Tuning a minibinder against Vibrio GumN

The starting design was a 65-residue minibinder with three helices, set against the polysaccharide biosynthesis protein GumN from Vibrio. Every structure and outcome here was computed rather than measured, so statements about binding are predictions from a model of the interface.

The target, possibly a single domain of the protein: MINKLWVNMLALTLSLPAFSEPLVWQVSNGVTEFRITGSIHVGSQALYPLPKEIEHFLPTSKGLIIEADLTESSEVQYPIPRYTSEQVLDKEQKAALEQIARMLNLPLDQVRLSPPWVSALTIQIAQIAQLGYHAELGVDNYLIELAKQHQLPLIPLESVQFQINLLANMPQDGKELLISALEQYAEGEQLLSCLIESWSKGDGPNLGKFADVSELSPQLEKVMMTDRNHAWAEQLEQRAQQQPGKYTVVVGTLHLVGKENLLELMEAKGFRVVQLTQSQQAKCAFD

The starting binder: LEEVYKQLLKFLEDSKFPKKFIDAFKDFYEDLKNDDDDDDDDDDKILKLYQFFAILLAAYWLSFY

Structure prediction before any mutation:
Amino acid sequence: MINKLWVNMLALTLSLPAFSEPLVWQVSNGVTEFRITGSIHVGSQALYPLPKEIEHFLPTSKGLIIEADLTESSEVQYPIPRYTSEQVLDKEQKAALEQIARMLNLPLDQVRLSPPWVSALTIQIAQIAQLGYHAELGVDNYLIELAKQHQLPLIPLESVQFQINLLANMPQDGKELLISALEQYAEGEQLLSCLIESWSKGDGPNLGKFADVSELSPQLEKVMMTDRNHAWAEQLEQRAQQQPGKYTVVVGTLHLVGKENLLELMEAKGFRVVQLTQSQQAKCAFD
Amino acid sequence: LEEVYKQLLKFLEDSKFPKKFIDAFKDFYEDLKNDDDDDDDDDDKILKLYQFFAILLAAYWLSFY
């Protein structure tokens, strides 16, 4: 009897899982506290609940700061496309597009005749869905619904029109984005799995390697990431001065890691930045 | 028009877009289909449907970045 009790207690202590959780940051200047977490905009039920540092803080907030309010999409003007995807691809790239469309069960005419940025997004979204991750289970959507339950205002950092213009005004209607999607397709499952593991464990250094190692040009990375970080930091600084209080902030995780990330920019503006959550190293690597 | 709508709707549903995005797309189609101010032919309506679809993709995808 005693030996069975000791064996069971030893087994429990030897098998305790490592504790880790997604990153949550406190960013404060003495009169305003931003509690910031990174989003993965697709997910599964396994991501939830989020850390208490976000879920319990949100109801005390004056509002939820988000990238954009997607309910504004009906008023957006669509820039006139200049190119189709087939017009910007060489023979080998066209063959890759056709093969990927078949693998994703996508209509080939839709992907070859759409603007390059539309085809790129279609491929990436379809691949993510095939891997079992759903947009309706994204972290930002979860927090938006929780904010609505508490009757909190949504505070967008960007308009939907700005986001459309960012994509549609890319050189050759997003040729670089499309080529990157075709070239990275074979690695897509590993890349997404590692992003989600790194996010779940709060592995900021590994997430930073993904944000730092980009196959996109420096110009495109600047437009999609760095310029937006600077604009957001300016908006957060202004809000902290003009409307002090507590705010919950959710933006894409890659904006919170790597060089010129939003947290670095807020610290440079005099905010104190403190990680609130426990992290562990992911088993995967982006190298 | 209806064939394009069904194809794009299937993509949004298979990708598990939030219900309000899917409902917005359905409402847009019904408004587009029932437009009695008939300045648009089928090709113009098909273009508008693709444009709204592209806006939904952009709004969804850019939240990654």
């Amino acid at each position: 009897m005693i030996n069975k009790l000791w064996v069971n207690m030893l087994a429990l202590t030897l098998s305790l899982p490592a504790f880790s959780e997604p990153l949550v940051w406190q960013v404060s200047n003495g009169v305003t506290e931003f509690r910031i977490t990174g989003s993965i905009h697709v997910g599964s039920q396994a991501l939830y609940p989020l850390p208490k540092e976000i879920e319990h803080f949100l109801p005390t907030s004056k509002g939820l700061i988000i990238e954009a309010d997607l309910t504004e999409s009906s008023e957006v003007q669509y820039p006139i496309p200049r190119y189709t995807s087939e017009q910007v691809l060489d023979k080998e790239q066209k063959a890759a597009l056709e093969q990927i469309a078949r693998m994703l069960n996508l209509p080939l005419d839709q992907v070859r005749l759409s603007p390059p940025w539309v085809s790129a997004l279609t491929i990436q979204i379809a691949q993510i869905a095939q891997l079992g991750y759903h947009a309706e289970l994204g972290v930002d959507n979860y927090l938006i619904e929780l904010a609505k339950q508490h009757q909190l205002p949504l505070i967008p950092l960007e308009s939907v029109q700005f986001q459309i213009n960012l994509l549609a005004n890319m050189p050759q209607d997003g040729k670089e984005l499309l080529i990157s999607a075709l070239e990275q397709y074979a690695e897509g499952e590993q890349l997404l799995s590692c992003l989600i593991e790194s996010w779940s464990k709060g592995d900021g250094p590994n997430l930073g390697k993904f944000a730092d190692v980009s196959e996109l040009s420096p110009q495109l990375e600047k437009v999609m990431m760095t310029d937006r970080n600077h604009a957001w930091a300016e908006q957060l600084e202004q809000r902290a001065q003009q409307q002090p209080g507590k705010y919950t902030v959710v933006v894409g995780t890659l904006h919170l890691v790597g060089k010129e990330n939003l947290l670095e920019l807020m610290e440079a503006k005099g905010f104190r930045v403190v990680q609130l959550t426990q992290s562990q190293q992911a088993k995967c690597a982006f190298d | 028009l209806e064939e394009v709508y069904k194809q794009l709707l299937k993509f949004l549903e298979d990708s598990k877009f939030p219900k309000k995005f899917i409902d917005a797309f359905k409402d847009f189609y019904e408004d587009l289909k029932n437009d009695d101010d008939d300045d648009d032919d089928d090709d113009d309506k098909i273009l508008k449907l693709y444009q709204f679809f592209a806006i939904l993709l952009a709004a969804y995808w850019l939240s990654f970045y």

The binder's third helix supplied most of the interface. Its A54, I55, L57 and A58 lay along a largely nonpolar target surface that included Y78, W117, L121, I125 and I164. Farther along, binder W61 nestled among target L121, L167, L177 and M224, and the end of the chain reached target H41 and H255. From the first helix, F11 rested on a patch around target T122, while the following loop ran past target H134, A135 and E136.

Each candidate was made from the best design so far, called the template.

1. The first candidate combined F17->I + P18->I + F21->M + A59->G. In the binder's loop, F17 had touched target I125 and P18 target A135, while F21 and A59 both met target L70. Introducing these changes left predicted affinity about the same. I18 extended its reach to target E136 and N141, but I17 and G59 only grazed the surface, and M21 stayed on target L70. Gains and losses may have cancelled, and the template was retained.

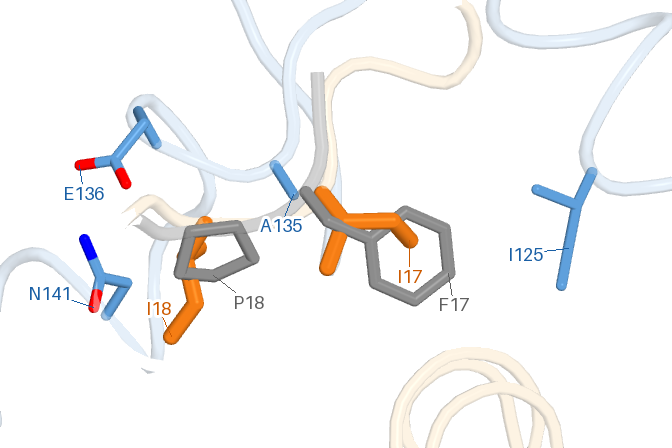
P18->I and F17->I near target I125, A135, E136 and N141, with old side chains in gray, new ones in orange and target residues in blue. Each close-up shows one of several predicted models, with close polar atoms joined by dashes; the description keeps to bonds found in a majority of the models.

2. L57->D replaced a third-helix leucine that lay against target L121 and I125. Relative to the template, this made a poorer predicted binder. The aspartate formed a hydrogen bond with target T122 but gave up both of the leucine's contacts. One hydrogen bond probably could not repay the cost of pulling a charged group out of water and onto a greasy surface.

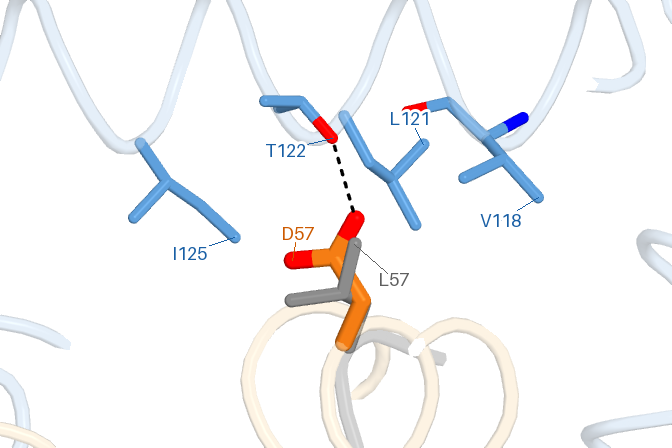
L57->D beside target V118, L121, T122 and I125.

3. K20->R changed a second-helix lysine that sat near another positive charge, target K148. In summary, the prediction was an improvement, and this candidate became the template. R20 hydrogen bonded to target N141 and leaned on I144, and the close approach to K148 disappeared. Since arginine is also positive, the benefit likely came from its longer reach and its broad hydrogen-bonding tip.

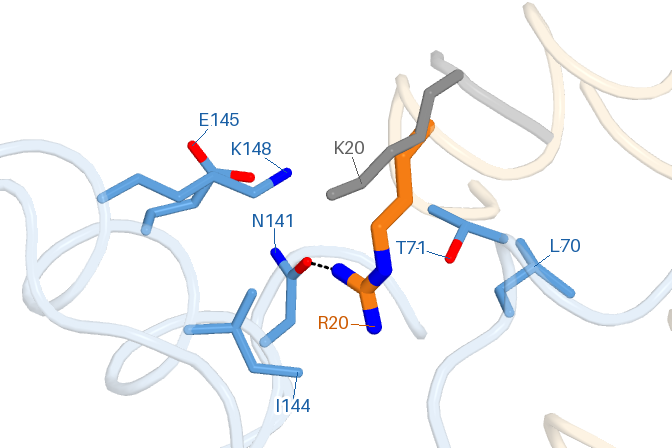
K20->R with target N141, I144, E145 and K148.

4. Next came K16->R + A59->E. Binder K16 had touched target H134 and E136, with a backbone hydrogen bond to the latter, and A59 had rested on target L70. The model suggested higher affinity than before, and both changes were carried forward. R16 kept the backbone bond and added a salt bridge to target E136 and a hydrogen bond to H134. E59 spanned target L70 and V160. The new charge pair is an appealing explanation, but neither change was tested alone.

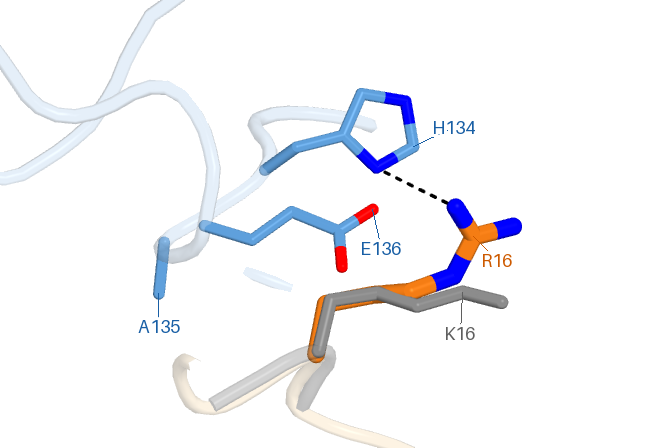
K16->R alongside target H134, A135 and E136.

5. F64->M + Y65->F altered the binder's tip. F64 had contacted target H41, V42 and I128, while Y65 lay on target M224 and M225 and made backbone hydrogen bonds to R228 and H255. Introducing the pair left expected affinity essentially unchanged, and it was not adopted. M64 still met target H41 and I128, whereas F65 kept only the bond to H255. The lost contacts may have contributed little.

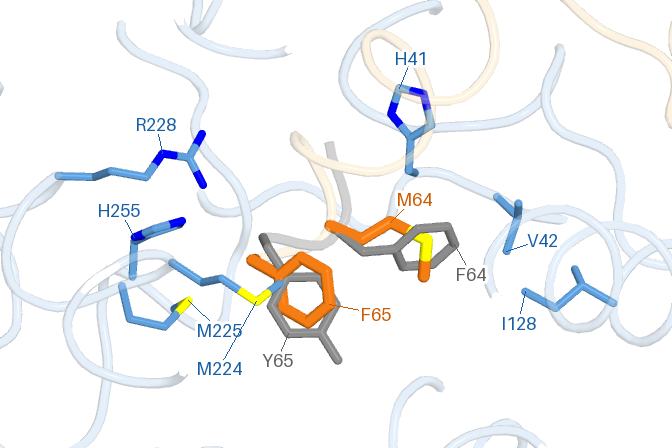
Y65->F and F64->M among target H41, I128, M224, M225, R228 and H255.

6. R16->K + E59->R changed the arginine paired with target E136 and the glutamate lying on target L70 and V160. Compared with the template, the result was predicted to bind less well. K16 lacked the salt bridge and the hydrogen bond to target H134, while R59 touched the same residues as the glutamate had. This fitted a useful role for R16, although the charge reversal at binder position 59 could also have mattered.

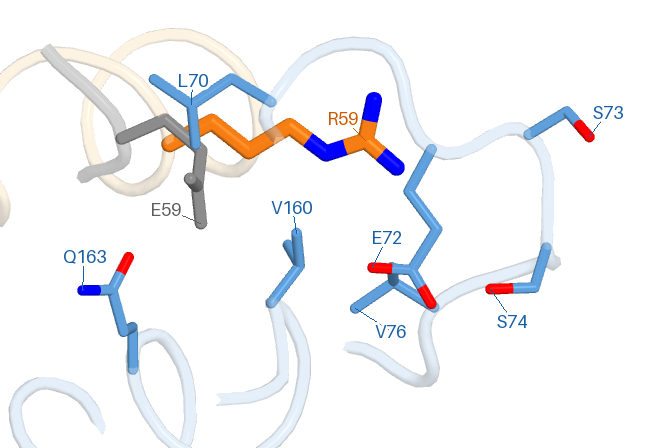
E59->R near target L70, E72, V160 and Q163.

7. This candidate carried Q7->M + F28->K + Y60->L + F64->Y. Binder Q7 had touched target P107 and hydrogen bonded to Q110, and F28 had no lasting target contact. Y60 had met target H41, I125 and A135, and F64 target H41, V42 and I128. The computed verdict was an improvement, and all four entered the template. M7 kept target P107, L60 kept I125 and A135, Y64 kept H41, and K28 found no steady partner. Contacts were lost rather than gained, so they did not explain the result.

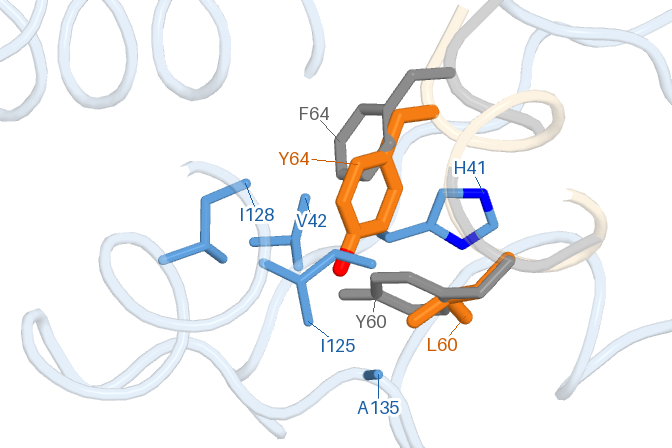
F64->Y and Y60->L with target H41, V42, I125, I128 and A135.

8. L62->K swapped out a third-helix leucine that rested on target Q163 and L167. The model put affinity lower than before. The lysine left both partners for target E67, without forming a salt bridge, and neighboring binder S63 lost its hydrogen bond to target D140. A nearby opposite charge was apparently no substitute for the leucine's nonpolar fit.

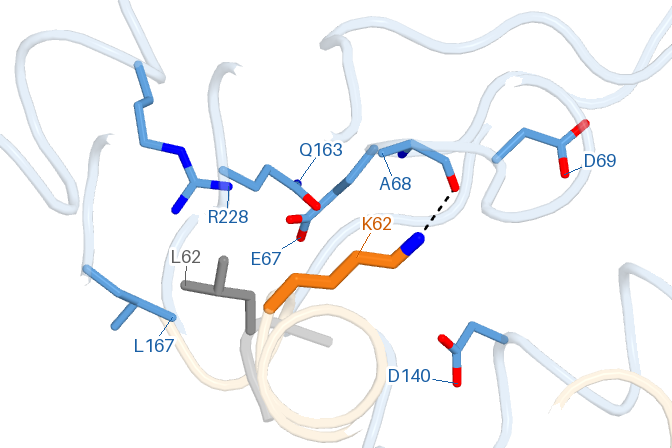
L62->K near target E67, D140, Q163 and L167.

9. R20->K restored the original lysine where arginine now touched target L70 and hydrogen bonded to N141. Introducing it sharply decreased predicted affinity. K20 still reached target L70, but lost the hydrogen bond and again sat near target K148. The bond from binder S63 to target D140 also vanished. Single changes in both directions now favored arginine, suggesting that the shape of the charged group mattered here.

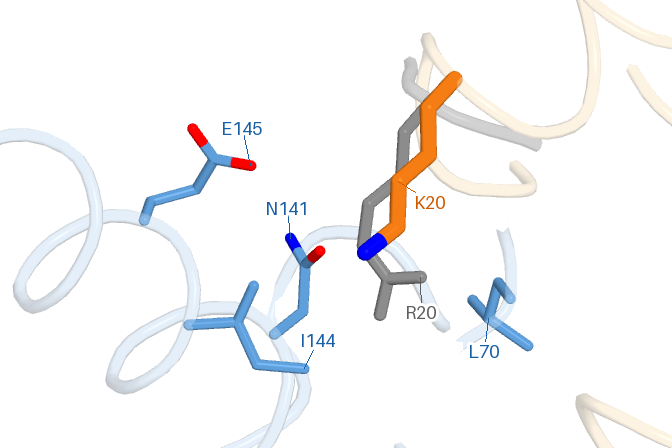
R20->K beside target L70, N141, I144 and E145.

10. The changes here were D14->S + R20->Y + A54->V + L60->I. Binder D14 had only brushed target A129, and R20 had engaged L70 and N141. A54 had sat on target Y78, W117 and V118, and L60 on I125 and A135. Relative to the template, the candidate was a poorer binder in the model. Y20 lost the bond to target N141 and V54 lost target Y78, while I60 added target H41 and S14 remained peripheral. Losing arginine was a plausible cause, though the other changes could share the blame.

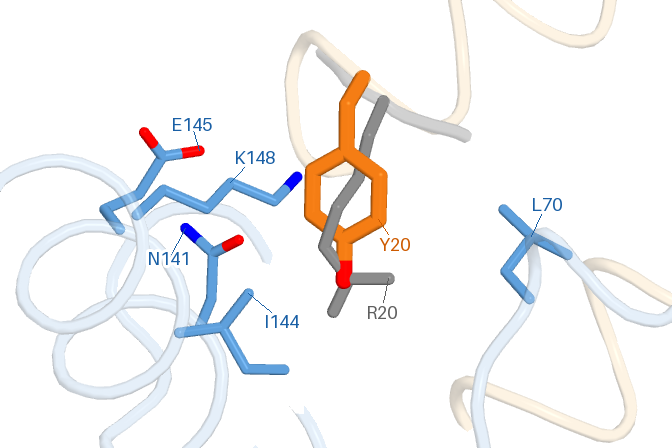
R20->Y with target L70, N141, I144, E145 and K148.

11. L57->M + W61->V changed the middle of the interface. L57 had contacted target L121, T122 and I125, while W61 lay among target L121, L167, L177 and M224 and hydrogen bonded to Q124. In short, the prediction was a large setback. M57 preserved the leucine's contacts, but V61 reached only target L121 and I125. Valine can neither fill a tryptophan's space nor donate a side-chain hydrogen bond, making it the likelier cause, although it was not tested alone.

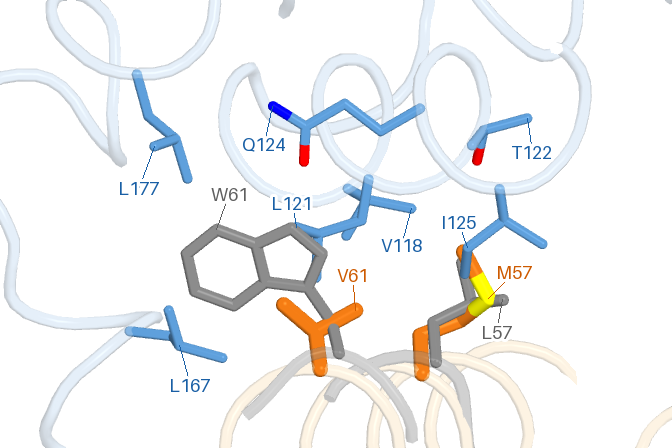
W61->V and L57->M among target L121, T122, Q124, I125, L167 and L177.

12. L60->A + L62->F replaced two binder leucines, the first on target I125 and A135 and the second on target Q163 and L167. The model suggested that affinity stayed roughly where it was, so the template stood. A60 made little contact, while F62 kept the leucine's partners and added target R228. Either both positions were tolerant, or the larger ring made up for the smaller alanine.

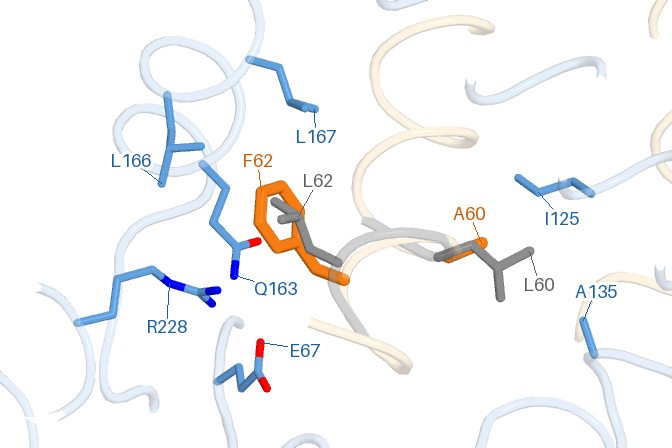
L62->F and L60->A near target I125, A135, Q163, L167 and R228.

13. F11->Y added a hydroxyl to the first-helix ring that sat on target L106, T122, I125 and A126. Introducing it made no clear difference to predicted affinity, and it was not kept. Y11 hydrogen bonded to the backbone of target T122 and lost touch with I125. The ring kept most of its packing, so this looked like an even trade.

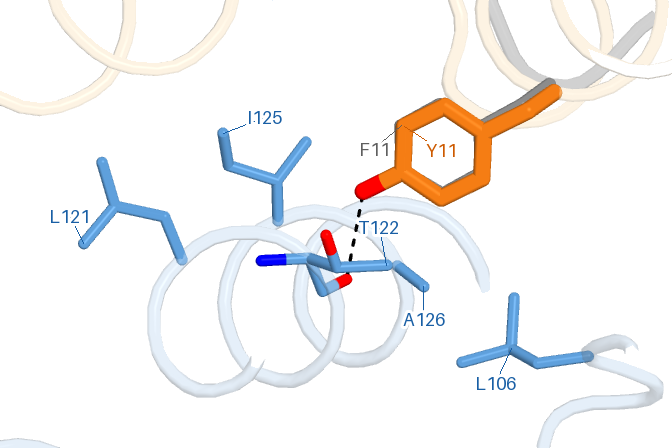
F11->Y against target L106, T122, I125 and A126.

14. This candidate joined F11->V + R20->K + Q51->Y + A58->W. Binder F11 had covered the patch around target T122, and R20 had engaged target L70 and N141. Q51 had touched target Y78, and A58 target W117. Against the template, it was a far poorer predicted binder. The pose shifted, with Y51 adding contacts that included target P79 and W58 meeting target Q163, L166 and L167. V11 hardly reached its patch, and K20 paired with target E145 but sat near K148. The bulky tryptophan may have displaced the binder, though R20->K had already been very costly alone.

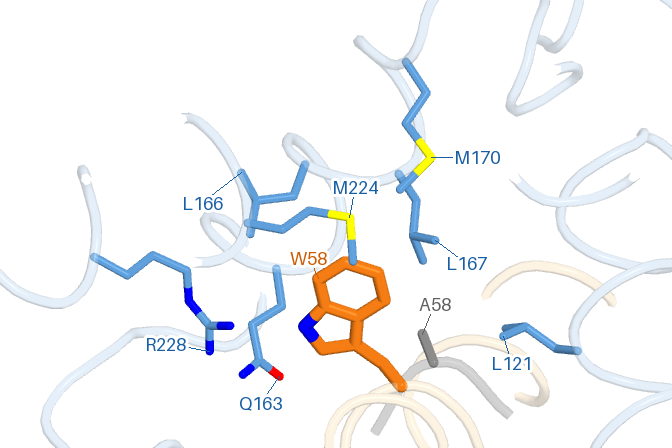
A58->W with target L121, Q163, L166 and L167.

15. F17->W + E59->G + L60->I + L62->V spanned the binder's loop and third helix. F17 had touched target I125, and E59 target L70 and V160. L60 had met target I125 and A135, and L62 target Q163 and L167. The computed result was a major setback. W17 and G59 made only glancing contact, I60 moved to target H41, and V62 kept the leucine's partners. Thinner packing may have combined with a less stable helix, since glycine and beta-branched residues generally suit helices less well than those they replaced.

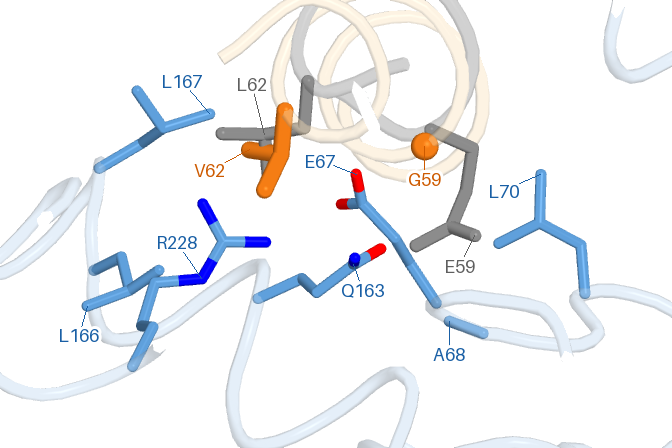
L62->V and E59->G near target L70, Q163 and L167.

16. F11->Y + S15->Y changed the ring beside target T122 and a first-helix serine that skimmed target I125, A129, H134 and A135. The model indicated lower affinity than before. Y11 again bonded to the backbone of target T122, while Y15 lay on target A126 and A129 and bonded to the backbone of L104. Because F11->Y alone had been neutral, the loss probably came from S15->Y or the pairing. The added contacts did not reveal why.

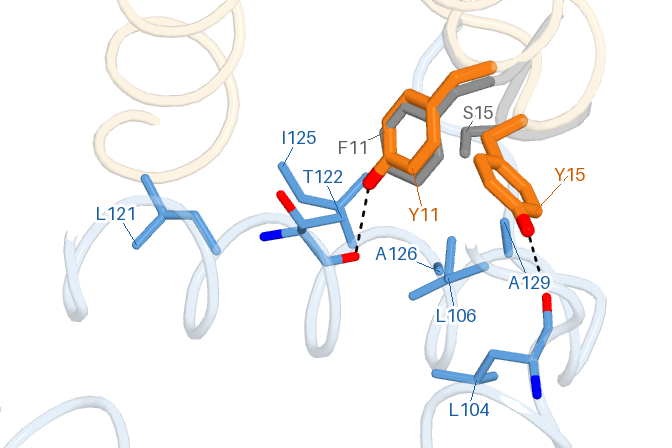
F11->Y and S15->Y beside target L104, L106, T122, A126 and A129.

17. P18->I + Q51->M + L57->H + S63->H changed widely spaced sites. Binder P18 had touched target A135, E136 and N141, and Q51 target Y78. L57 had lain on target L121, T122 and I125, and S63 had hydrogen bonded to target D140. Introducing the set greatly decreased predicted affinity. The model could not place this binder reliably, so no new contacts could be read. A polar histidine at position 57 might have echoed the earlier aspartate, but no single change could be blamed.

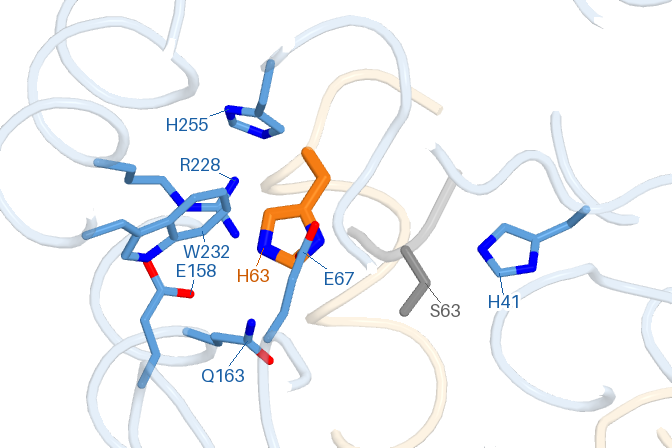
S63->H, laid onto the template's pose, with target H41, E67, R228 and H255.

The best design overall was candidate 7, predicted to bind far better than the starting design. It carried Q7->M + K16->R + K20->R + F28->K + A59->E + Y60->L + F64->Y, and its interface was modelled with confidence.

Its sequence: LEEVYKMLLKFLEDSRFPKRFIDAFKDKYEDLKNDDDDDDDDDDKILKLYQFFAILLAELWLSYY

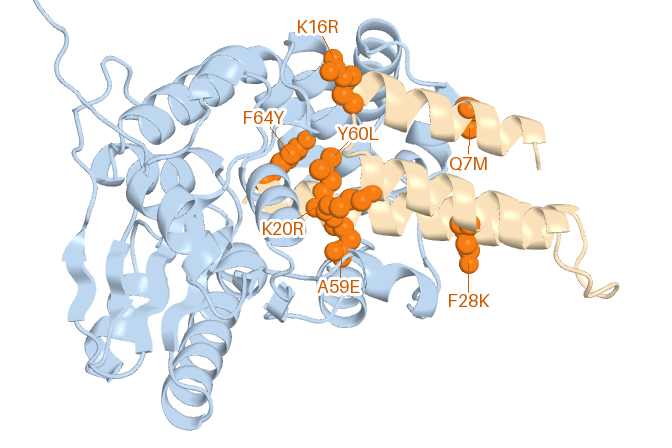
The whole final complex, with the target in pale blue, the binder in pale orange and side chains that differ from the start as orange spheres.

For this target, the predictions favor a nonpolar helical face with well-placed polar contacts at its edge. At the center, they favor leucine at binder position 57 against target L121 and I125, and probably tryptophan at 61 to reach target L167, L177 and M224 while bonding to Q124. Binder position 62 suits leucine, or perhaps phenylalanine, on target Q163 and L167, and position 11 accepts either phenylalanine or tyrosine.

At the edge, the clearest preference is for arginine at binder position 20, bonded to target N141. Arginine at 16, paired with target E136, and glutamate at 59 are favored together. Binder positions 60, 64 and 65 appear more forgiving.

The predictions argue against aspartate at binder position 57 and lysine at 20 or 62. With less certainty, because the changes came in groups, they also discourage shrinking W61 or putting large rings at 15 and 58. Extra contacts were not enough by themselves, as several candidates gained them and still lost predicted affinity.